# Nanobody edits against a DUF6075 family protein

The target is a DUF6075 family protein from an unclassified Clostridium.

Target sequence: MKFLSKEHEERFNQCILKDRTASTDVERYALFYILSGSKDIWRKGVEKFYSFENQGILKSGLRIDLCTSSRASIKLAFNLYNGATIGKDISVMDIFTSLDTENKKLALTAIEYRVMGCK

Starting nanobody, numbered sequentially rather than by an antibody scheme: QVQLQESGGGLVQPGGSLRLSCAASGRSISDYDGSWFRQAPGKEREFVATARRGSGRTFYADSVQGRFTVSRDNAKNTVYLQMNSLKPEDTAVYYCAISEDGARRRPDGYWGQGTQVTVSS

Predicted complex (target, then binder):
Amino acid sequence: MKFLSKEHEERFNQCILKDRTASTDVERYALFYILSGSKDIWRKGVEKFYSFENQGILKSGLRIDLCTSSRASIKLAFNLYNGATIGKDISVMDIFTSLDTENKKLALTAIEYRVMGCK
Amino acid sequence: QVQLQESGGGLVQPGGSLRLSCAASGRSISDYDGSWFRQAPGKEREFVATARRGSGRTFYADSVQGRFTVSRDNAKNTVYLQMNSLKPEDTAVYYCAISEDGARRRPDGYWGQGTQVTVSS
């Protein structure tokens, strides 16, 4: 899995460590890759979007103040996790037309990992 | 409004098999993950198995891997748990849950009332 920066990788590893995520868990790997790769999402706090206690997504996170690109990233992250279609405008074109360039890179990497499995 | 009804529990000898069903009403299960949890006396409720929405990918607790099979039938709005090679350690109340959050400990969603499975000579 290619990270956007060393900081992205460090944030991702913090999520994996806190969650005790198995190295084969492509669902949580793809989720944490997106949640740790956006500065806007990370600043809001991963715990707004994922419960480490319950080990599940928090759809209430989509109700917080997020820019358009971050909101689309979260919608995609939730869909890659367990197929959730939370909120409006969840089609591929809706998501990708809302993403900025950096979040498009995150999205494509996360999709590849999630779909192709652990390589 | 949403109701889950488990069935298929009972008394069975070690090595035997049971099939649990969880029939949902009020909502289509196609929009939810379907999960089974169990709770033995004096223990915390523990994860058993999940069938994801959409893809239908399945996940199992290590203690049941290879012996239990979770499945779903969206047309019948039902989640199933086939339990083979049952052991006394499998004795518990089995709960069905459906949820959107994909949680592995306590899904925030809808739960059934539970069905007793007892594995005893």
């Amino acid at each position: 899995m290619k990270f956007l920066s060393k900081e992205h990788e460090e944030r991702f590893n913090q999520c994996i460590l806190k969650d005790r995520t198995a190295s084969t868990d492509v669902e949580r790997y793809a989720l944490f890759y997106i949640l740790s790769g956006s500065k806007d999402i990370w600043r809001k706090g991963v715990e707004k979007f994922y419960s480490f206690e319950n080990q599940g997504i928090l759809k209430s996170g989509l109700r917080i103040d997020l820019c358009t690109s971050s909101r689309a990233s979260i919608k995609l992250a939730f869909n890659l996790y367990n197929g959730a279609t939370i909120g409006k405008d969840i089609s591929v074109m809706d998501i990708f037309t809302s993403l900025d360039t950096e979040n498009k890179k995150l999205a494509l990497t996360a999709i590849e990992y999630r779909v192709m499995g652990c390589k | 409004q949403v109701q889950l009804q488990e069935s298929g529990g009972g008394l069975v000898q070690p090595g035997g098999s049971l099939r649990l069903s969880c029939a949902a009403s009020g909502r289509s299960i196609s929009d939810y993950d379907g999960s089974w949890f169990r709770q033995a006396p004096g223990k915390e409720r523990e994860f058993v198995a999940t069938a994801r929405r959409g893809s239908g990918r399945t996940f199992y607790a290590d203690s049941v891997q290879g012996r239990f099979t979770v499945s779903r039938d969206n047309a019948k709005n039902t989640v199933y748990l086939q339990m083979n090679s049952l052991k006394p350690e499998d004795t518990a109340v089995y709960y069905c849950a459906i949820s959107e959050d994909g949680a592995r400990r306590r899904p925030d969603g809808y739960w059934g009332q539970g069905t007793q499975v007892t594995v005893s000579s």

All structures and binding outcomes here come from computation, not from experiment.

## Asp101→Asn/Arg104→Lys

Both edits fall in CDR3 of the starting nanobody, the first template. Asp101 lies against the target's Ile57 and pairs with its backbone. Arg104 forms salt bridges with target Asp25 and Glu27, sits near Arg28, and makes backbone hydrogen bonds with Asn54 and Gln55.

The mutant is predicted to bind far worse and has no reliable pose. Either the lost carboxylate or the lost guanidinium could be responsible.

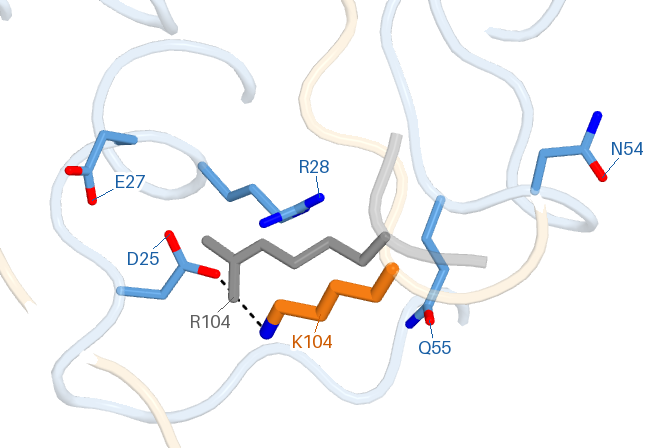
Arg104→Lys near target Asp25, Glu27 and Arg28, with the old side chain gray, the new one orange and target residues blue. Each close-up shows one of several predicted models, with close polar atoms joined by dashes; the text goes by what most predictions agree on, which may be fewer bonds.

## Arg57→Ala/Gly102→Ser

In CDR2, Arg57 sits close to another positive charge, the target's Arg114. In CDR3, the backbone of Gly102 hydrogen-bonds to target Tyr81.

This is a much poorer predicted binder, with no dependable placement. A side chain at 102 may crowd the loop, though the alanine could also contribute.

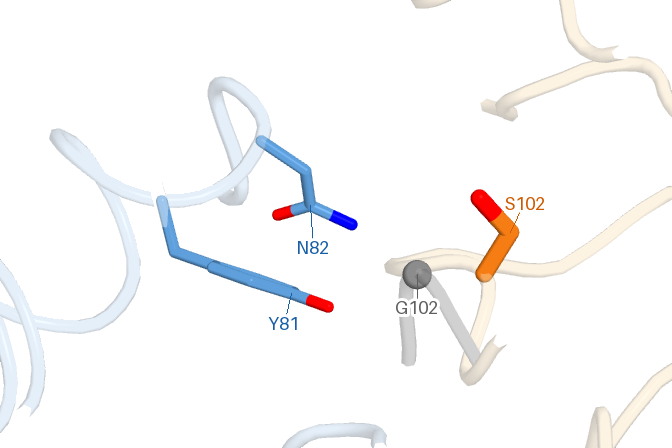
Gly102→Ser, laid onto the template's pose, beside target Tyr81 and Asn82.

## Asp33→Glu/Arg53→Trp

Asp33, in CDR1, hydrogen-bonds to the target's Asn82. Arg53, in CDR2, only grazes the target loop from Asn82 to Thr85.

Predicted binding is far weaker. Trp53 settles against Asn82 and Gly83, but Glu33 makes no stable contact. The binder's Arg52 shifts its packing from Asn82 to Glu27, and Phe59 leaves Glu27. The longer acid, the bulky ring or both may unsettle the fit.

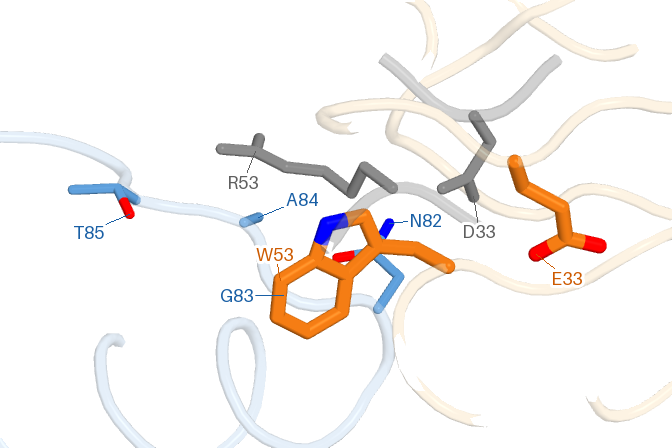
Arg53→Trp and Asp33→Glu with target residues Asn82 to Thr85.

## Asp33→Ser/Arg53→Trp

Tryptophan again replaces the loosely engaged Arg53, while serine replaces Asp33, the hydrogen-bond partner of target Asn82.

The mutant is predicted to bind much more weakly, and its pose is uncertain. Serine may be too short to reach Asn82, but its effect cannot be separated from the tryptophan's.

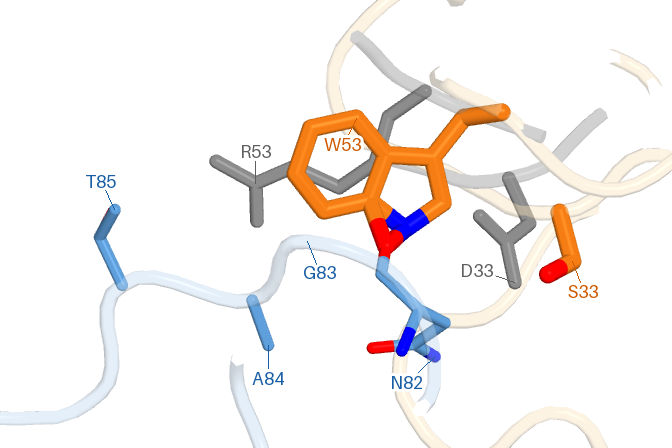
Arg53→Trp and Asp33→Ser with target residues Asn82 to Thr85.

## Asp33→Leu

Here Asp33, with its hydrogen bond to target Asn82, changes alone to a nonpolar residue of similar shape.

The result is a poorer predicted binder. Leu33 rests on Asn82 but cannot hydrogen-bond through its side chain, which suggests that contact alone is not enough here. The binder's Phe59 and Arg104 also let go of Glu27, while Asp101 and Gly102 gain hydrogen bonds through their backbones.

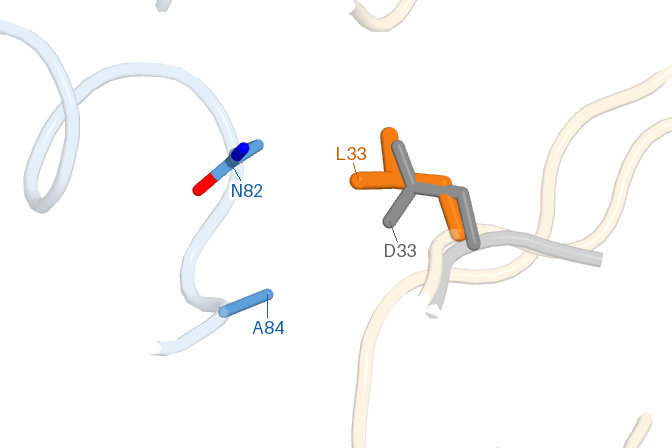
Asp33→Leu beside target Asn82 and Ala84.

## Arg53→Gln/Phe59→Met

Both positions are in CDR2, where Arg53 skims the target's Asn82 to Thr85 loop and Phe59 leans on target Glu27.

This mutant is predicted to bind better and becomes the template. Gln53 fits against Gly83, and Met59 keeps the contact with Glu27. In CDR3, Arg105 gains a hydrogen bond to the backbone of target Glu53, while Arg104 loses its salt bridge with Glu27. A neutral amide may suit the small, uncharged loop residues better than arginine does, but neither edit can be credited alone.

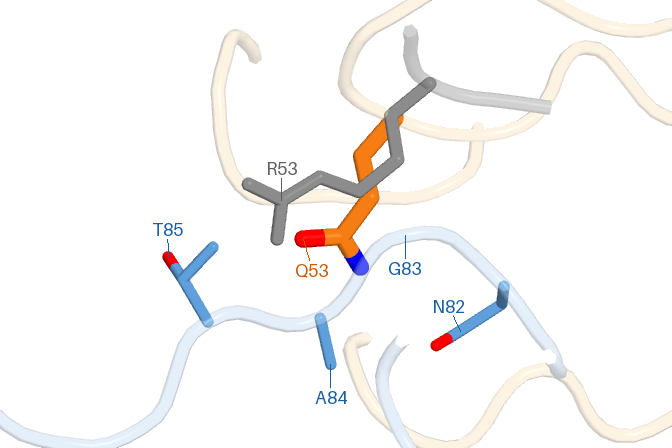
Arg53→Gln beside target residues Asn82 to Thr85.

## Glu100→Lys

Glu100, in CDR3, forms a salt bridge with the target's Lys59, and its backbone hydrogen-bonds to Asn82.

With the charge reversed, the nanobody is predicted to bind far worse. The backbone bond survives, but the salt bridge is gone, as are the contacts of binder Asp33 with Asn82 and Gln53 with Gly83. Placing a positive charge where Lys59 had an acidic partner is the likely cause.

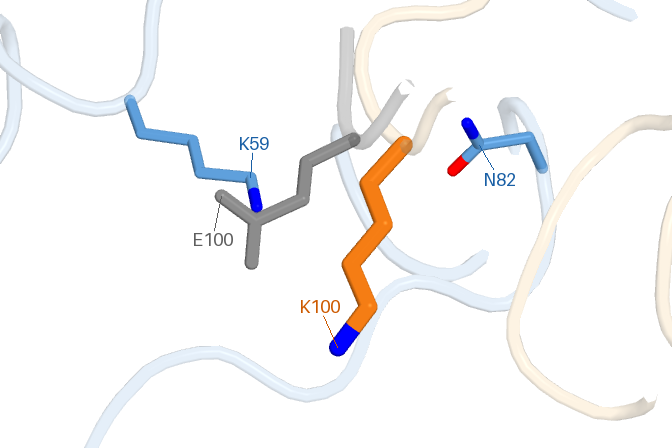
Glu100→Lys with target Lys59 and Asn82.

## Arg57→Leu

In the template, Arg57 of CDR2 presses against the target's Arg114, bringing like charges together.

The mutant is predicted to bind more tightly, so Leu57 joins Gln53 and Met59 in the template. Leucine itself only brushes Asn82, Gly83 and Arg114. However, binder Gln53 now also contacts Asn82 and Ala84, and Gly54 pairs with the backbone of Asn82. Removing the repulsion probably lets CDR2 sit closer. Alanine also removed that charge, so the earlier loss may owe more to Ser102.

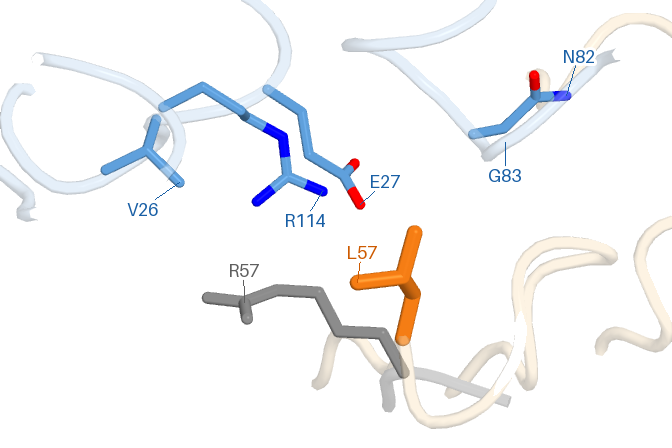
Arg57→Leu near target Glu27, Asn82, Gly83 and Arg114.

## Gln53→Ser

The binder's Gln53 now lies across target Asn82, Gly83 and Ala84, and the edit shortens it while keeping it polar.

Serine gives a much poorer predicted binder that lacks a trustworthy pose. It is probably too short to cover this stretch of loop.

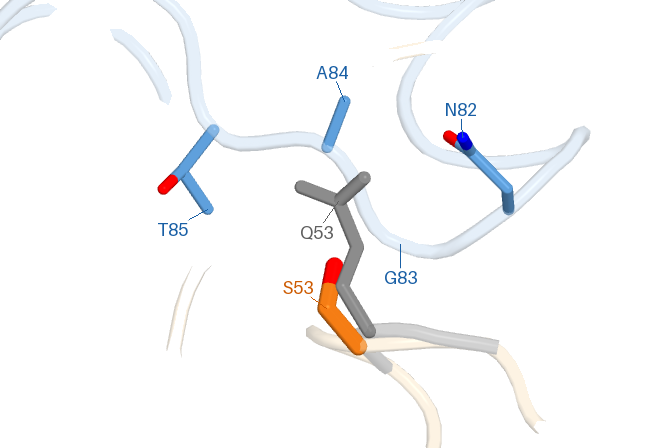
Gln53→Ser, laid onto the template's pose, beside target residues Asn82 to Thr85.

## Arg104→Asn/Arg106→Gly

These CDR3 arginines form salt bridges, Arg104 with target Asp25 and Arg106 with target Glu53. Their backbones pair with Gln55 and Asn54, respectively.

The mutant is predicted to bind far more weakly, and no convincing complex emerges. Neither replacement can form a salt bridge, and glycine may loosen the loop, but each edit's share is unknown.

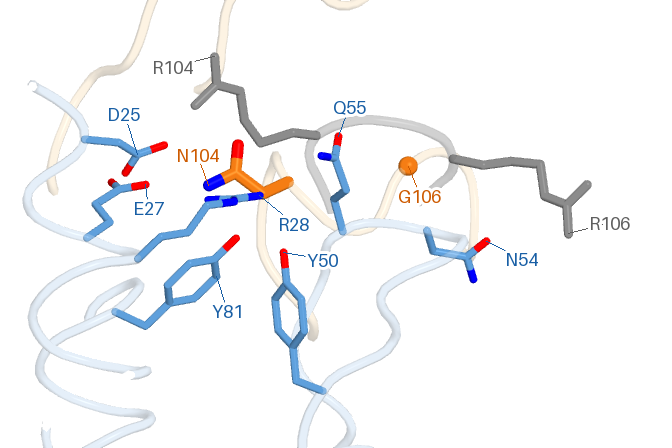
Arg104→Asn and Arg106→Gly, laid onto the template's pose, with target residues including Asp25, Asn54 and Gln55.

## Asp33→Glu

Binder Asp33 both hydrogen-bonds to and rests against target Asn82. This edit, now made alone, keeps the charge and adds a methylene group.

Predicted binding is weaker. Glu33 hardly reaches Asn82, Gln53 loses its contacts with Asn82 and Ala84, and Gly54 loses its backbone bond. Arg104 regains its salt bridge with Glu27, without making up the difference. Together with the leucine result, this suggests that position 33 needs both aspartate's length and its polar tip.

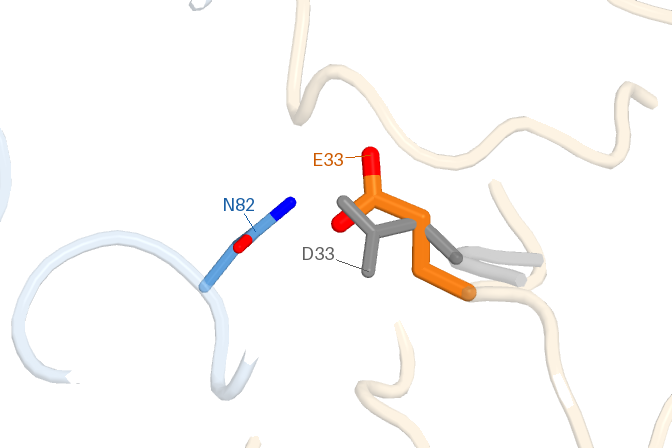
Asp33→Glu beside target Asn82.

## Gln53→Gly

This edit removes the CDR2 side chain that spans target Asn82, Gly83 and Ala84.

The mutant is predicted to bind much worse and cannot be placed with confidence. As with serine, lost packing is a likely reason, and glycine may also make CDR2 too flexible.

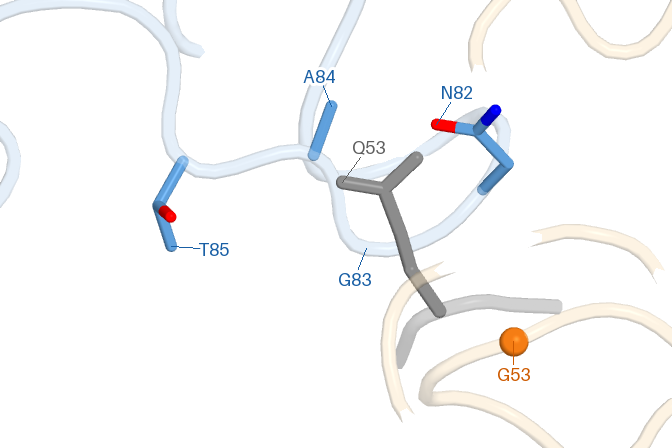
Gln53→Gly beside target residues Asn82 to Thr85.

## Ala103→Thr/Arg104→Trp

In CDR3, Ala103 sits against target Asn54, while Arg104 pairs with the charge of Asp25 and the backbone of Gln55.

The two larger residues make a far poorer predicted binder with no settled pose. Tryptophan cannot supply the salt bridge, and branched threonine may crowd Asn54. Every replacement of Arg104 has come with a large predicted loss, though always alongside another edit.

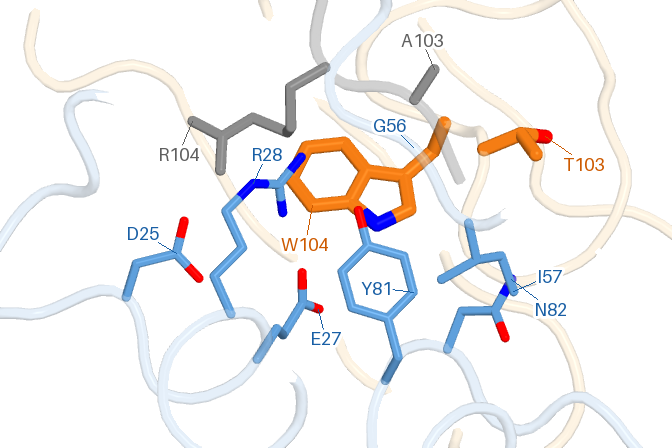
Arg104→Trp and Ala103→Thr, laid onto the template's pose, near target Asp25, Glu27, Arg28 and Tyr81.

## Met59→Phe/Arg105→Lys

Binder Met59, which touches target Glu27, returns to its starting identity. Arg105, in CDR3, lies along target Asn54 and Gln55 and pairs with the Asn54 backbone.

This mutant is predicted to bind much more weakly, although both new residues keep those contacts. Elsewhere, Asp33 and Gln53 stop packing against Asn82 and Gly54 loses its bond to it, while Arg104 regains Glu27. The looser hold on Asn82 may matter, but the contacts do not reveal which edit causes it.

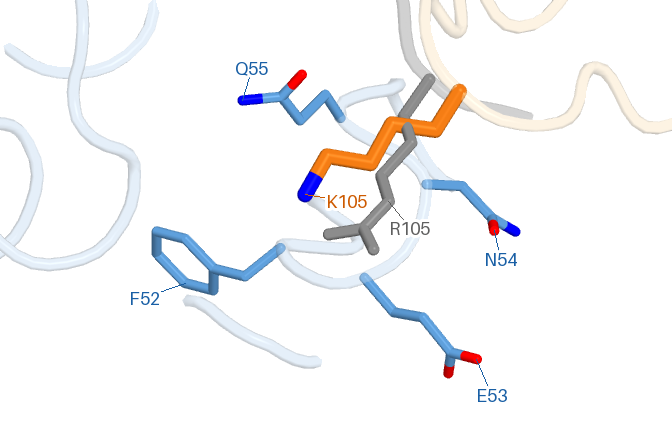
Arg105→Lys beside target residues Phe52 to Gln55.

## Gln53→Trp/Arg106→Ser

Binder Gln53 covers target Asn82 to Ala84. Arg106 forms a salt bridge with target Glu53 and a backbone bond with Asn54.

The outcome is a much poorer predicted binder. Trp53 contacts only Ala84, and Ser106 just skims Asn54, with no salt bridge. Both CDR2 and CDR3 lose contacts, so either edit could explain the drop.

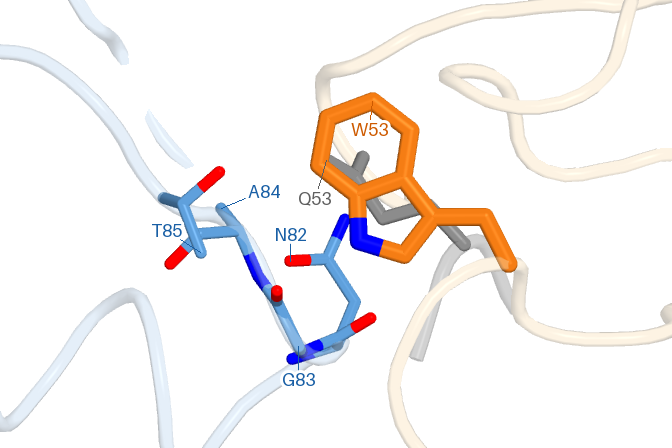
Gln53→Trp beside target residues Asn82 to Thr85.

## Gly54→Leu/Gly102→Glu

Both binder glycines hydrogen-bond through their backbones, Gly54 in CDR2 to target Asn82 and Gly102 in CDR3 to Tyr81.

The mutant is predicted to bind far worse, without a credible pose. These close approaches may leave no room for side chains, or may need backbone angles that favor glycine. Neither position is tested alone.

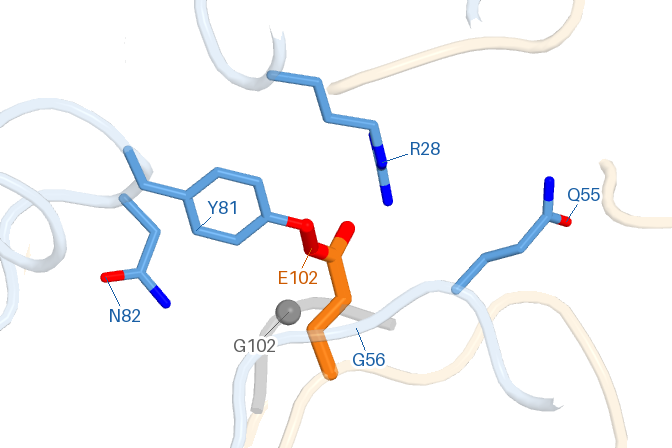
Gly102→Glu near target Arg28, Gln55, Tyr81 and Asn82.

## The final design

The best design carries Arg53→Gln/Arg57→Leu/Phe59→Met, all in CDR2. It is a far better predicted binder than the starting nanobody, and its interface is modelled with confidence.

Final sequence: QVQLQESGGGLVQPGGSLRLSCAASGRSISDYDGSWFRQAPGKEREFVATARQGSGLTMYADSVQGRFTVSRDNAKNTVYLQMNSLKPEDTAVYYCAISEDGARRRPDGYWGQGTQVTVSS

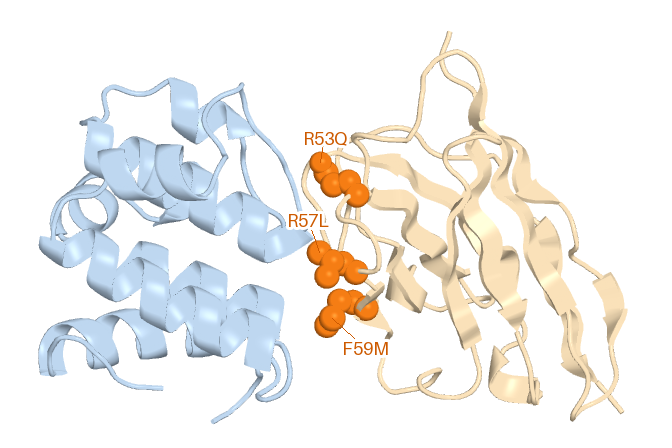
The final complex, with the target pale blue, the binder pale orange and the side chains that differ from the start as orange spheres.

## What this target wants

The predictions favor a close fit around the target's Asn82, which meets all three CDRs through binder Asp33, Arg52, Gln53, Gly54 and Glu100. Position 33 does best with aspartate's short, hydrogen-bonding side chain. Position 53 does best with glutamine, which is long enough to cover Asn82 to Ala84, whereas serine and glycine lose heavily. Methionine at 59 is a suitable neighbor for target Glu27, though its own contribution is unproven.

They also favor matched charges, most clearly an acid at binder position 100 opposite Lys59 and an uncharged residue such as leucine at 57 near Arg114. Binder Arg52, Arg104 and Arg106 pair with Glu27, Asp25 and Glu53, respectively. A further salt bridge from Arg104 to Glu27 appears dispensable.

CDR3 from Asp101 to Arg106 holds the target's Asn54 to Ile57 stretch and Tyr81 largely through backbone hydrogen bonds, and is best kept as it is. The predictions argue against positive charge at 57 or 100 and against shrinking residue 53. Less certainly, since the evidence comes from paired edits, they also argue against tryptophan at 53, side chains at Gly54 or Gly102, and replacing the CDR3 arginines.